Engineer: A tryptophan flanked by acidic residues marks a helical site on our target, the mitochondrial COA8 family protein Y39B6A.34 from Rhabditida. The binder is a nanobody, numbered sequentially along its chain.

Target sequence: MSSISSSSSNVRMDRRFDWVGPPDNLSKIRKIMLRRVDNESELERQYRLAREELNQWNSDFWAEHNQLFDRQKSDFVERKQQELGRLEHVSANELSEFYRDFLNDRHVAMMAYNKEWYRRNLQLIWPALKVNVVRFFRMARR

Starting nanobody: QVQLVETGGGLVQPGGSLRLSCTASGFTSRRLFDTWYRQAPGKQRELVAVIIDTGTTTNYTDSVRGRFTISRDNTKNMVYLQMNSLKPEDTAVYYCNVGSTDSWGQGTQVTVSS

Modelled complex:
Amino acid sequence: MSSISSSSSNVRMDRRFDWVGPPDNLSKIRKIMLRRVDNESELERQYRLAREELNQWNSDFWAEHNQLFDRQKSDFVERKQQELGRLEHVSANELSEFYRDFLNDRHVAMMAYNKEWYRRNLQLIWPALKVNVVRFFRMARR
Amino acid sequence: QVQLVETGGGLVQPGGSLRLSCTASGFTSRRLFDTWYRQAPGKQRELVAVIIDTGTTTNYTDSVRGRFTISRDNTKNMVYLQMNSLKPEDTAVYYCNVGSTDSWGQGTQVTVSS
């Protein structure tokens, strides 16, 4: 992450600076809005939007994942309390059973996410280099 | 409300093939993952295959890797599971799930037996 916003609502709209928002309640990932350079080329615009979209894609995935985790954990705890006839909380050993089973079931999906995450990030390398070249020539013309 | 309908199951001999289809309706939220699960008698439901995003990235549990292929038709809002080289161990009720919903369909029975 390349910079920090100092927050007031007016500063959030200043396109001269990168802005980082608060963590999303579900994903825990902060929204980003990257600065817009003066006389931004189409190449630079597409790169900036792609970076912002990748961050949003990550946030959407983790929000969906965390929501599923919370729901299944609650369902597991409720079922265990009914099975055991206990009114107290579920033990740590029983919770670790849930955590292991959830992660094992989600392992296949998590590896698919990692694969797509790397694919998207690698696809940004060439555009990033092209943007650097454009910005270098813009500076050199002074 | 999400409604899921699985079709394509049946009885097949070992080494045979089946193609499962899943139709999802009533879905209104963002849909990042579509999955196929299966549940054999007396066992917990297990994730078999996943396809994400635009349909290019997939993964599979080890026992079906190389034999099963998940695919997605975004224009028809359908998810498929092509099952090749079927084994008796693949016998189960197969369920699809779209967007990590808590809703489940009736599933489709796949039986692999000589």

How do they meet?

Analyst: All structures and binding effects here come from computation, with nothing measured in a laboratory. That tryptophan is the target's W57. The binder's CDR1 lies against D60, F61 and E64, while CDR2 reaches W57 and covers the stretch from V108 to R120. Framework residue L47 touches target V108, and CDR3 forms a salt bridge with R71. Each variant is compared with the reference, the best design so far.

Engineer: Does V50L/N59F, in CDR2, make the nanobody bind better?

Analyst: No, predicted binding stays about the same. Leucine rests on target V108 and A109, as valine does. Phenylalanine keeps asparagine's contact with V108 but loses A112 and a hydrogen bond to the V108 backbone. Binder T54 and T56 gain hydrogen bonds to target E116, which may compensate. The starting design remains the reference.

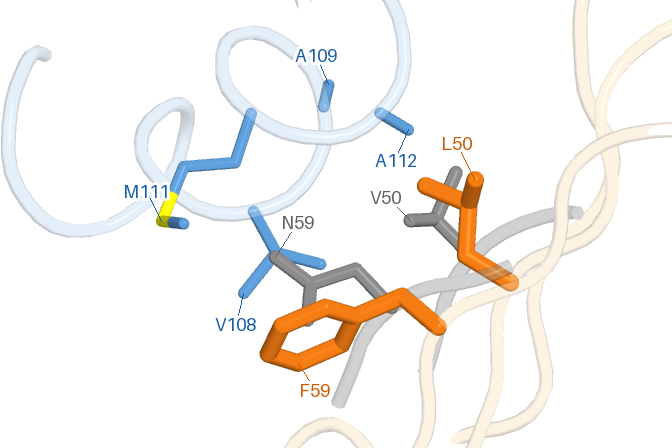
V50L/N59F near target V108, A109 and A112, with old side chains gray, new ones orange and target residues blue, as in every close-up. These views use one predicted model apiece and draw its polar contacts as dashes; a bond that most other predictions lack is treated as absent in the text.

Engineer: Does F33Y, in CDR1, weaken the interaction?

Analyst: No, it is predicted to tighten. The ring still lies against target F61, and the added hydroxyl can now hydrogen-bond to R106, which probably explains the benefit. Binder R30 also settles against target W57, and T54 bonds to E116. The reference now carries F33Y.

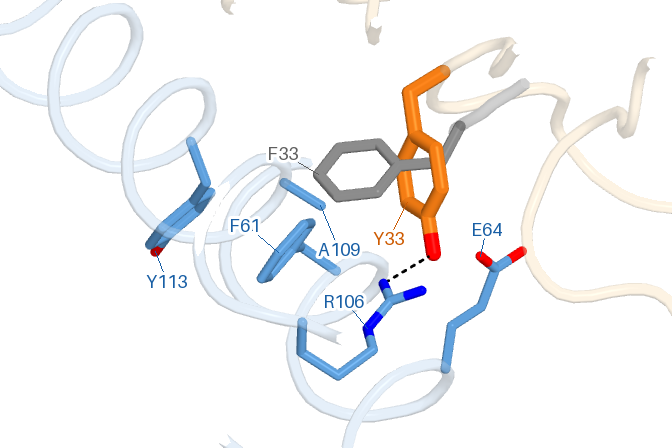
F33Y with target F61, E64 and R106.

Engineer: Can you tell me whether R30L, also in CDR1, makes a weaker binder?

Analyst: Yes, a far weaker one by prediction. Arginine forms salt bridges with target E53 and D60 and lies along W57. With leucine, no reliable binding arrangement emerges. A short, uncharged side chain presumably cannot serve this acidic patch, so R30 stays.

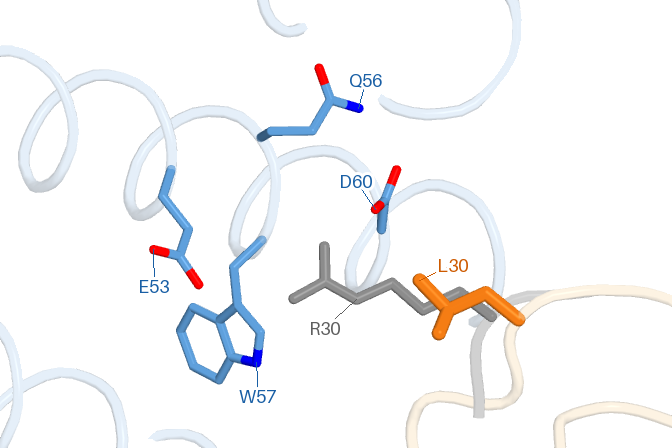
R30L with target E53, W57 and D60.

Engineer: Does T57I/S100N, spanning CDR2 and CDR3, improve binding?

Analyst: No, computed binding is much worse, and the nanobody's placement becomes uncertain. In the reference, binder T57 touches target A112, K115 and E116 and hydrogen-bonds to E116, which isoleucine's side chain cannot do. Binder S100 touches target L68 and bonds to R71 through its backbone. Either mutation could be responsible, and both are dropped.

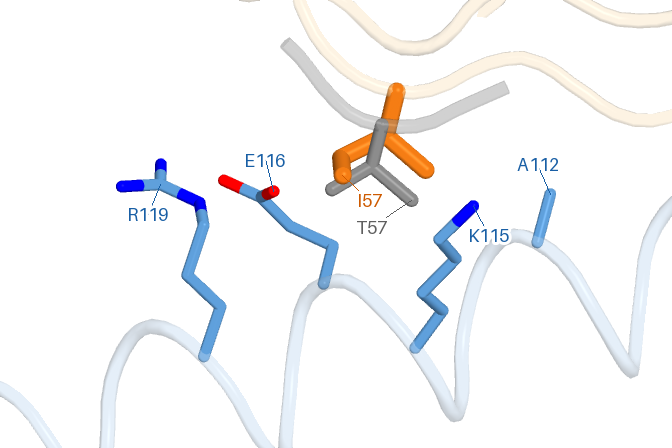
T57I with target A112, K115 and E116.

Engineer: Does Y33I/T58L, across CDR1 and CDR2, loosen the interaction?

Analyst: No, its predicted strength is essentially unaffected, but the nanobody docks differently. Position 33 gives up target F61 and R106 and finds no stable partner. Position 58 swaps a backbone hydrogen bond to K115 for leucine contacts with F61, A109 and A112. Leucine may be standing in for the lost ring, so this doesn't show that tyrosine is dispensable in the original arrangement. The reference holds.

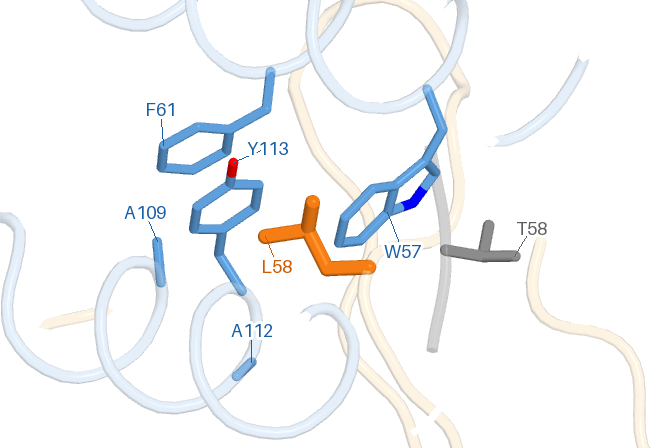
T58L near target F61, A109 and A112, with the old binder superimposed on the new pose.

Engineer: I wonder whether T54H/N59V, both in CDR2, leaves us with a weaker binder.

Analyst: Yes, much weaker in the model. Histidine loses threonine's hydrogen bond to target E116 and only grazes R120. Valine keeps V108 and A112 and adds M111, but cannot bond to the V108 backbone as asparagine does. The lost hydrogen bonds may matter, though the two effects can't be separated. Neither mutation is kept.

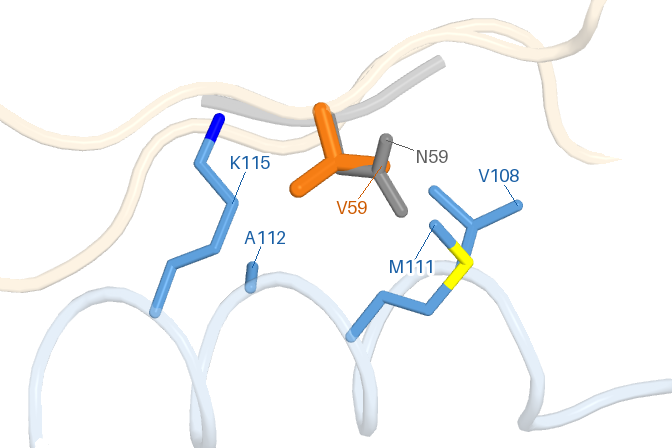
N59V with target V108, M111 and A112.

Engineer: Does I52R, in CDR2, give better binding?

Analyst: No, the prediction is far worse. Isoleucine sits against target A112 and E116, whereas arginine yields no trustworthy complex. Although E116 is acidic, W57, A112 and Y113 make the surroundings largely nonpolar, and R120 is nearby. A bulky positive group probably fits poorly there, so it is discarded.

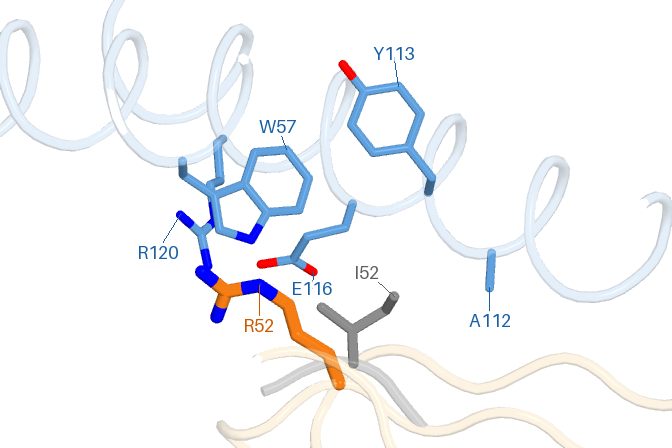
I52R near target W57, A112, E116 and R120, with the variant superimposed on the earlier design's pose.

Engineer: Does I52M/T101S, in CDR2 and CDR3, weaken the interaction?

Analyst: No, the modelled interaction tightens. Methionine keeps target A112 and E116 and also reaches Y113. Binder L47 gains target A109, V50 gains A112, and N59 bonds to K115. Position 101 has no lasting target contact with either residue. A flexible, nonpolar methionine is thus the likelier cause, though it isn't isolated. Both mutations enter the reference.

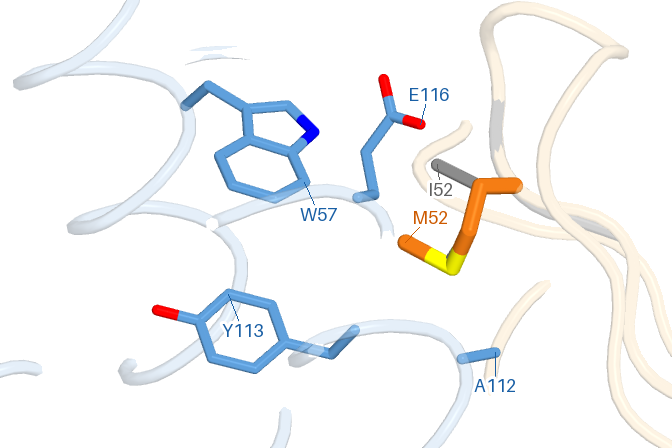
I52M with target W57, A112, Y113 and E116.

Engineer: Would T58S, in CDR2, make this a weaker binder?

Analyst: Not weaker, just equivalent by prediction. Both residues hydrogen-bond to target K115 through their backbone, so threonine's extra methyl group seems to matter little. T58 stays.

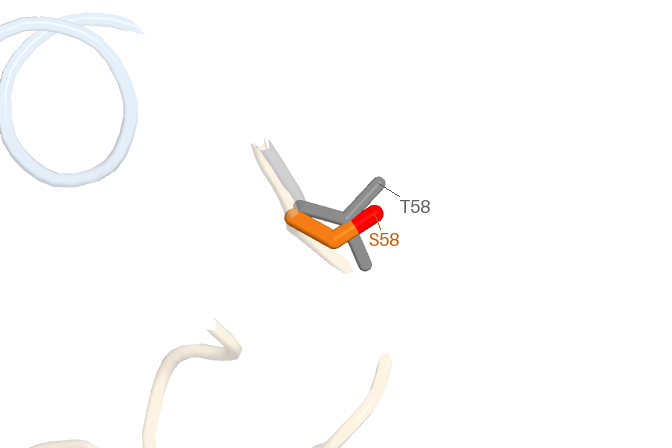
T58S, with no target residue near enough to be drawn.

Engineer: Does restoring two starting residues with Y33F/M52I help binding?

Analyst: No, predicted binding falls sharply. Phenylalanine touches target F61 and R106 but cannot make tyrosine's hydrogen bond. Isoleucine holds only A112, losing Y113 and E116. Binder R30 also packs less against target W57 and D60. This supports keeping Y33 and M52, without showing how much each contributes.

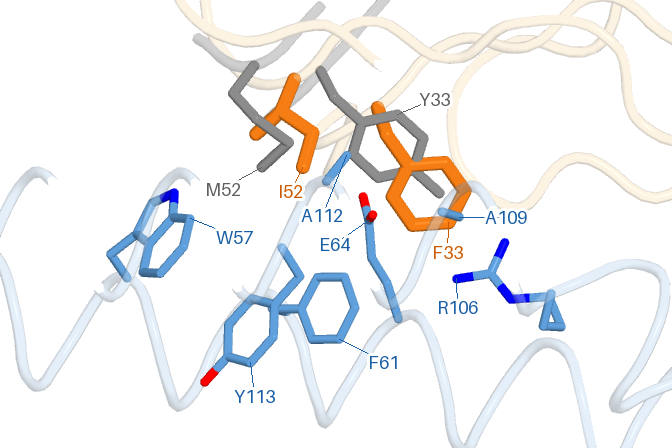
Y33F/M52I with target F61, R106, A112 and Y113.

Engineer: Does N59F on its own weaken the interaction?

Analyst: No, the computed interaction is essentially unchanged. Asparagine's hydrogen bonds to target K115 and the V108 backbone disappear, while the ring spreads across V108, M111, A112 and K115. Nonpolar contact apparently makes up for them, so these bonds don't look essential. The reference is unchanged.

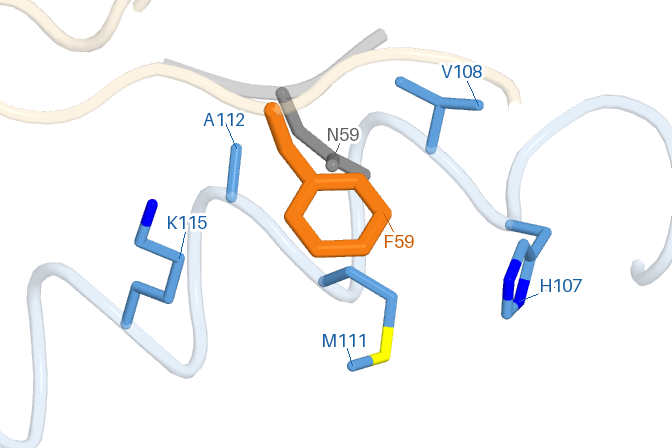
N59F with target V108, M111, A112 and K115.

Engineer: Can you say whether L32N/T58S, in CDR1 and CDR2, makes a weaker binder?

Analyst: Yes, it is predicted to be weaker. Leucine lies against target D60 and F61. Asparagine stays on D60 and bonds to its backbone, but leaves F61. Binder L47 and V50 each lose a contact too. S58 keeps the backbone bond to target K115 and makes little difference alone, so the polar residue at 32 is the probable cause. The pair is set aside.

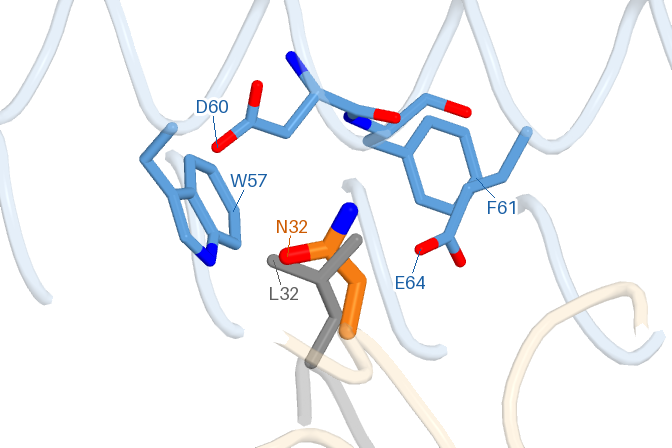
L32N with target D60, F61 and E64.

Engineer: Does Y33F/V50Q, in the same two loops, raise binding?

Analyst: No, modelled binding drops a long way. Phenylalanine touches target F61 and E64 but forfeits the hydrogen bond to R106. Valine covers V108, A109 and A112, while glutamine keeps only A109. A polar amide probably suits that nonpolar patch badly, but the missing hydroxyl may share the blame. Neither carries forward.

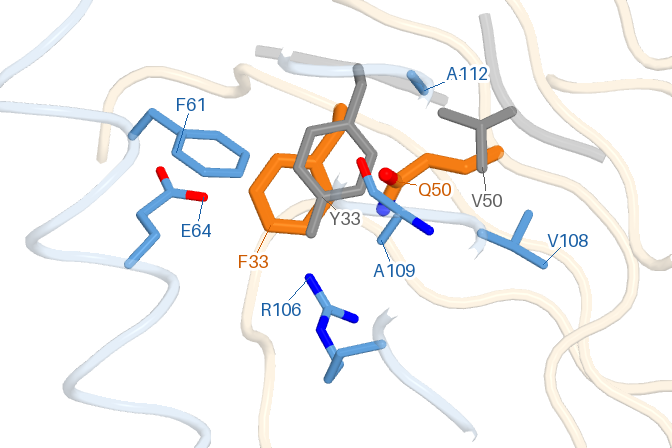
Y33F/V50Q with target F61, R106, V108, A109 and A112.

Engineer: Does D53E/N59A, within CDR2, weaken the interaction?

Analyst: No, it is predicted to strengthen. The longer glutamate keeps the salt bridge to target R120 and no longer sits close to the negative E116, though it approaches the target's own E53. Alanine gives up asparagine's hydrogen bonds and V108 contact, resting on M111 and A112. Less repulsion from E116 or a closer fit at 59 could help, but the contacts don't settle it. Both mutations join the reference.

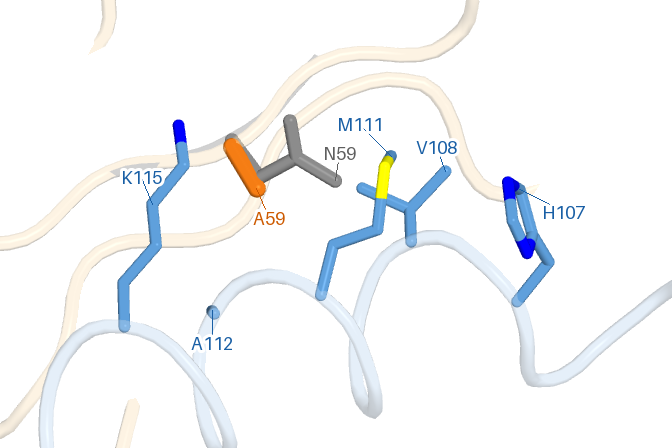
N59A with target V108, M111, A112 and K115.

Engineer: I wonder if R30S/L32Y, in CDR1, makes the nanobody a weaker binder.

Analyst: Yes, far weaker according to the prediction. Serine loses arginine's salt bridges to target E53 and D60 and its contact with W57, merely brushing E64. Tyrosine trades leucine's E64 contact for W57 and adds a hydrogen bond to D60. Given R30L, losing arginine is the likely problem, although tyrosine isn't tested alone. The reference stands.

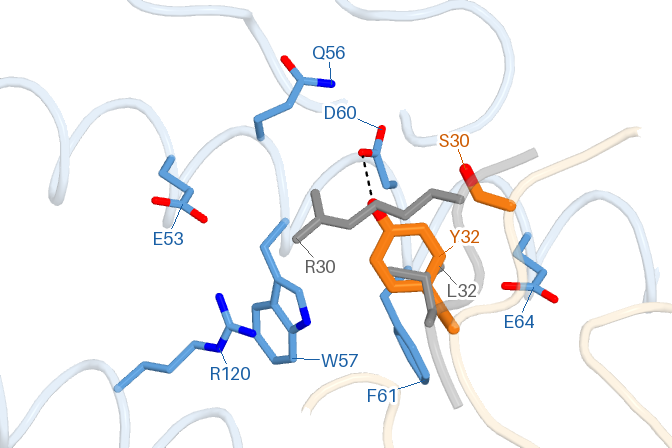
R30S/L32Y with target E53, W57, D60 and E64.

Engineer: Does G99K, in CDR3, improve binding?

Analyst: No, it is expected to bind worse. Glycine hardly reaches target E64, and lysine lies against it without forming a salt bridge. The added contact doesn't explain the decline; perhaps the loop needs glycine's flexibility or small size. G99 stays.

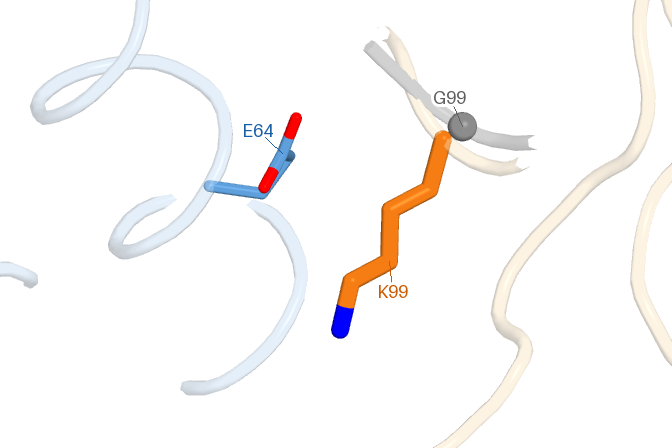
G99K with target E64.

Engineer: Does T54K, in CDR2, weaken the interaction?

Analyst: No, the predicted interaction is much the same. Threonine hydrogen-bonds to target E116 and R119, while lysine makes no consistent contact. Those bonds seem to add little, perhaps because water can replace them. That also cautions against blaming the T54H/N59V result on the lost E116 bond alone. The reference keeps T54.

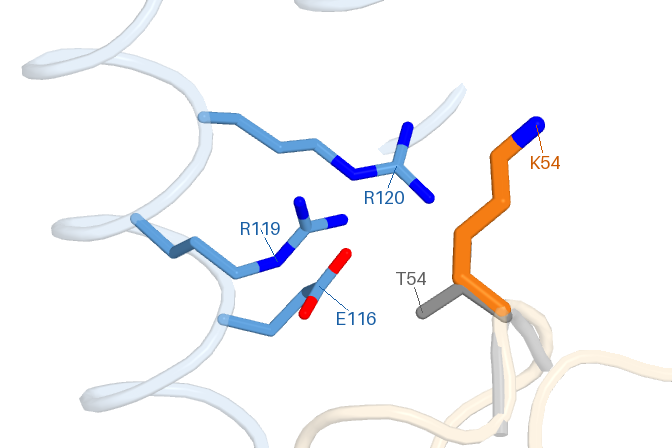
T54K with target E116, R119 and R120.

Engineer: Would T56Y/D102R, in CDR2 and CDR3, give a weaker binder?

Analyst: Not weaker, just comparable in the model. Threonine only skims target E116 and R119, whereas tyrosine lies against R119. Arginine at 102 replaces the salt bridge to target R71 with contact between like charges, and binder S100 gains a hydrogen bond to E64. Gains may offset losses, or the bridge may matter little. Neither mutation is adopted.

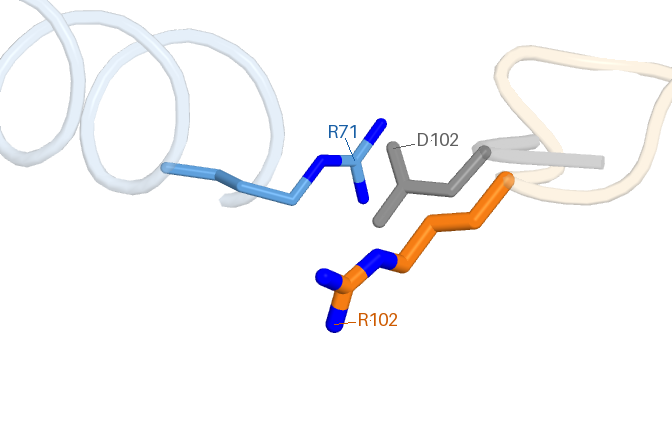
D102R with target R71.

Engineer: Which design is best overall?

Analyst: The one carrying F33Y/I52M/D53E/N59A/T101S. It is predicted to bind far better than the starting nanobody, with a confidently modelled interface.

Final nanobody: QVQLVETGGGLVQPGGSLRLSCTASGFTSRRLYDTWYRQAPGKQRELVAVIMETGTTTAYTDSVRGRFTISRDNTKNMVYLQMNSLKPEDTAVYYCNVGSSDSWGQGTQVTVSS

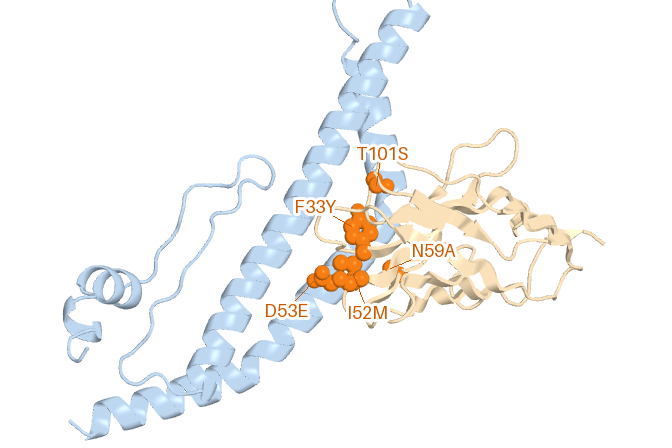
The whole final complex, with the target pale blue, the binder pale orange and side chains that differ from the start as orange spheres.

Engineer: So what does this target want from a binder?

Analyst: In CDR1, the predictions favor arginine at 30, bridging target E53 and D60 beside W57, and leucine over asparagine at 32. They favor tyrosine at 33, with its ring on F61 and its hydroxyl available to R106 and E64.

In CDR2, they favor nonpolar coverage: V50, helped by framework L47, over the target's V108, A109 and A112 patch, and flexible M52 against W57, A112, Y113 and E116. Glutamate at 53, paired with target R120, and alanine at 59 are favored as a pair. Binder T57, bonded to target E116, and S100, beside L68 and R71, are worth preserving, though their evidence is shared.

The predictions argue against removing R30 or putting arginine at 52 or lysine at 99, and more tentatively against polar residues at 32 and 50. Positions 54, 56, 58 and 102 accept some substitutions without a predicted gain, and an extra contact or a nearby opposite charge is not enough by itself to improve a design.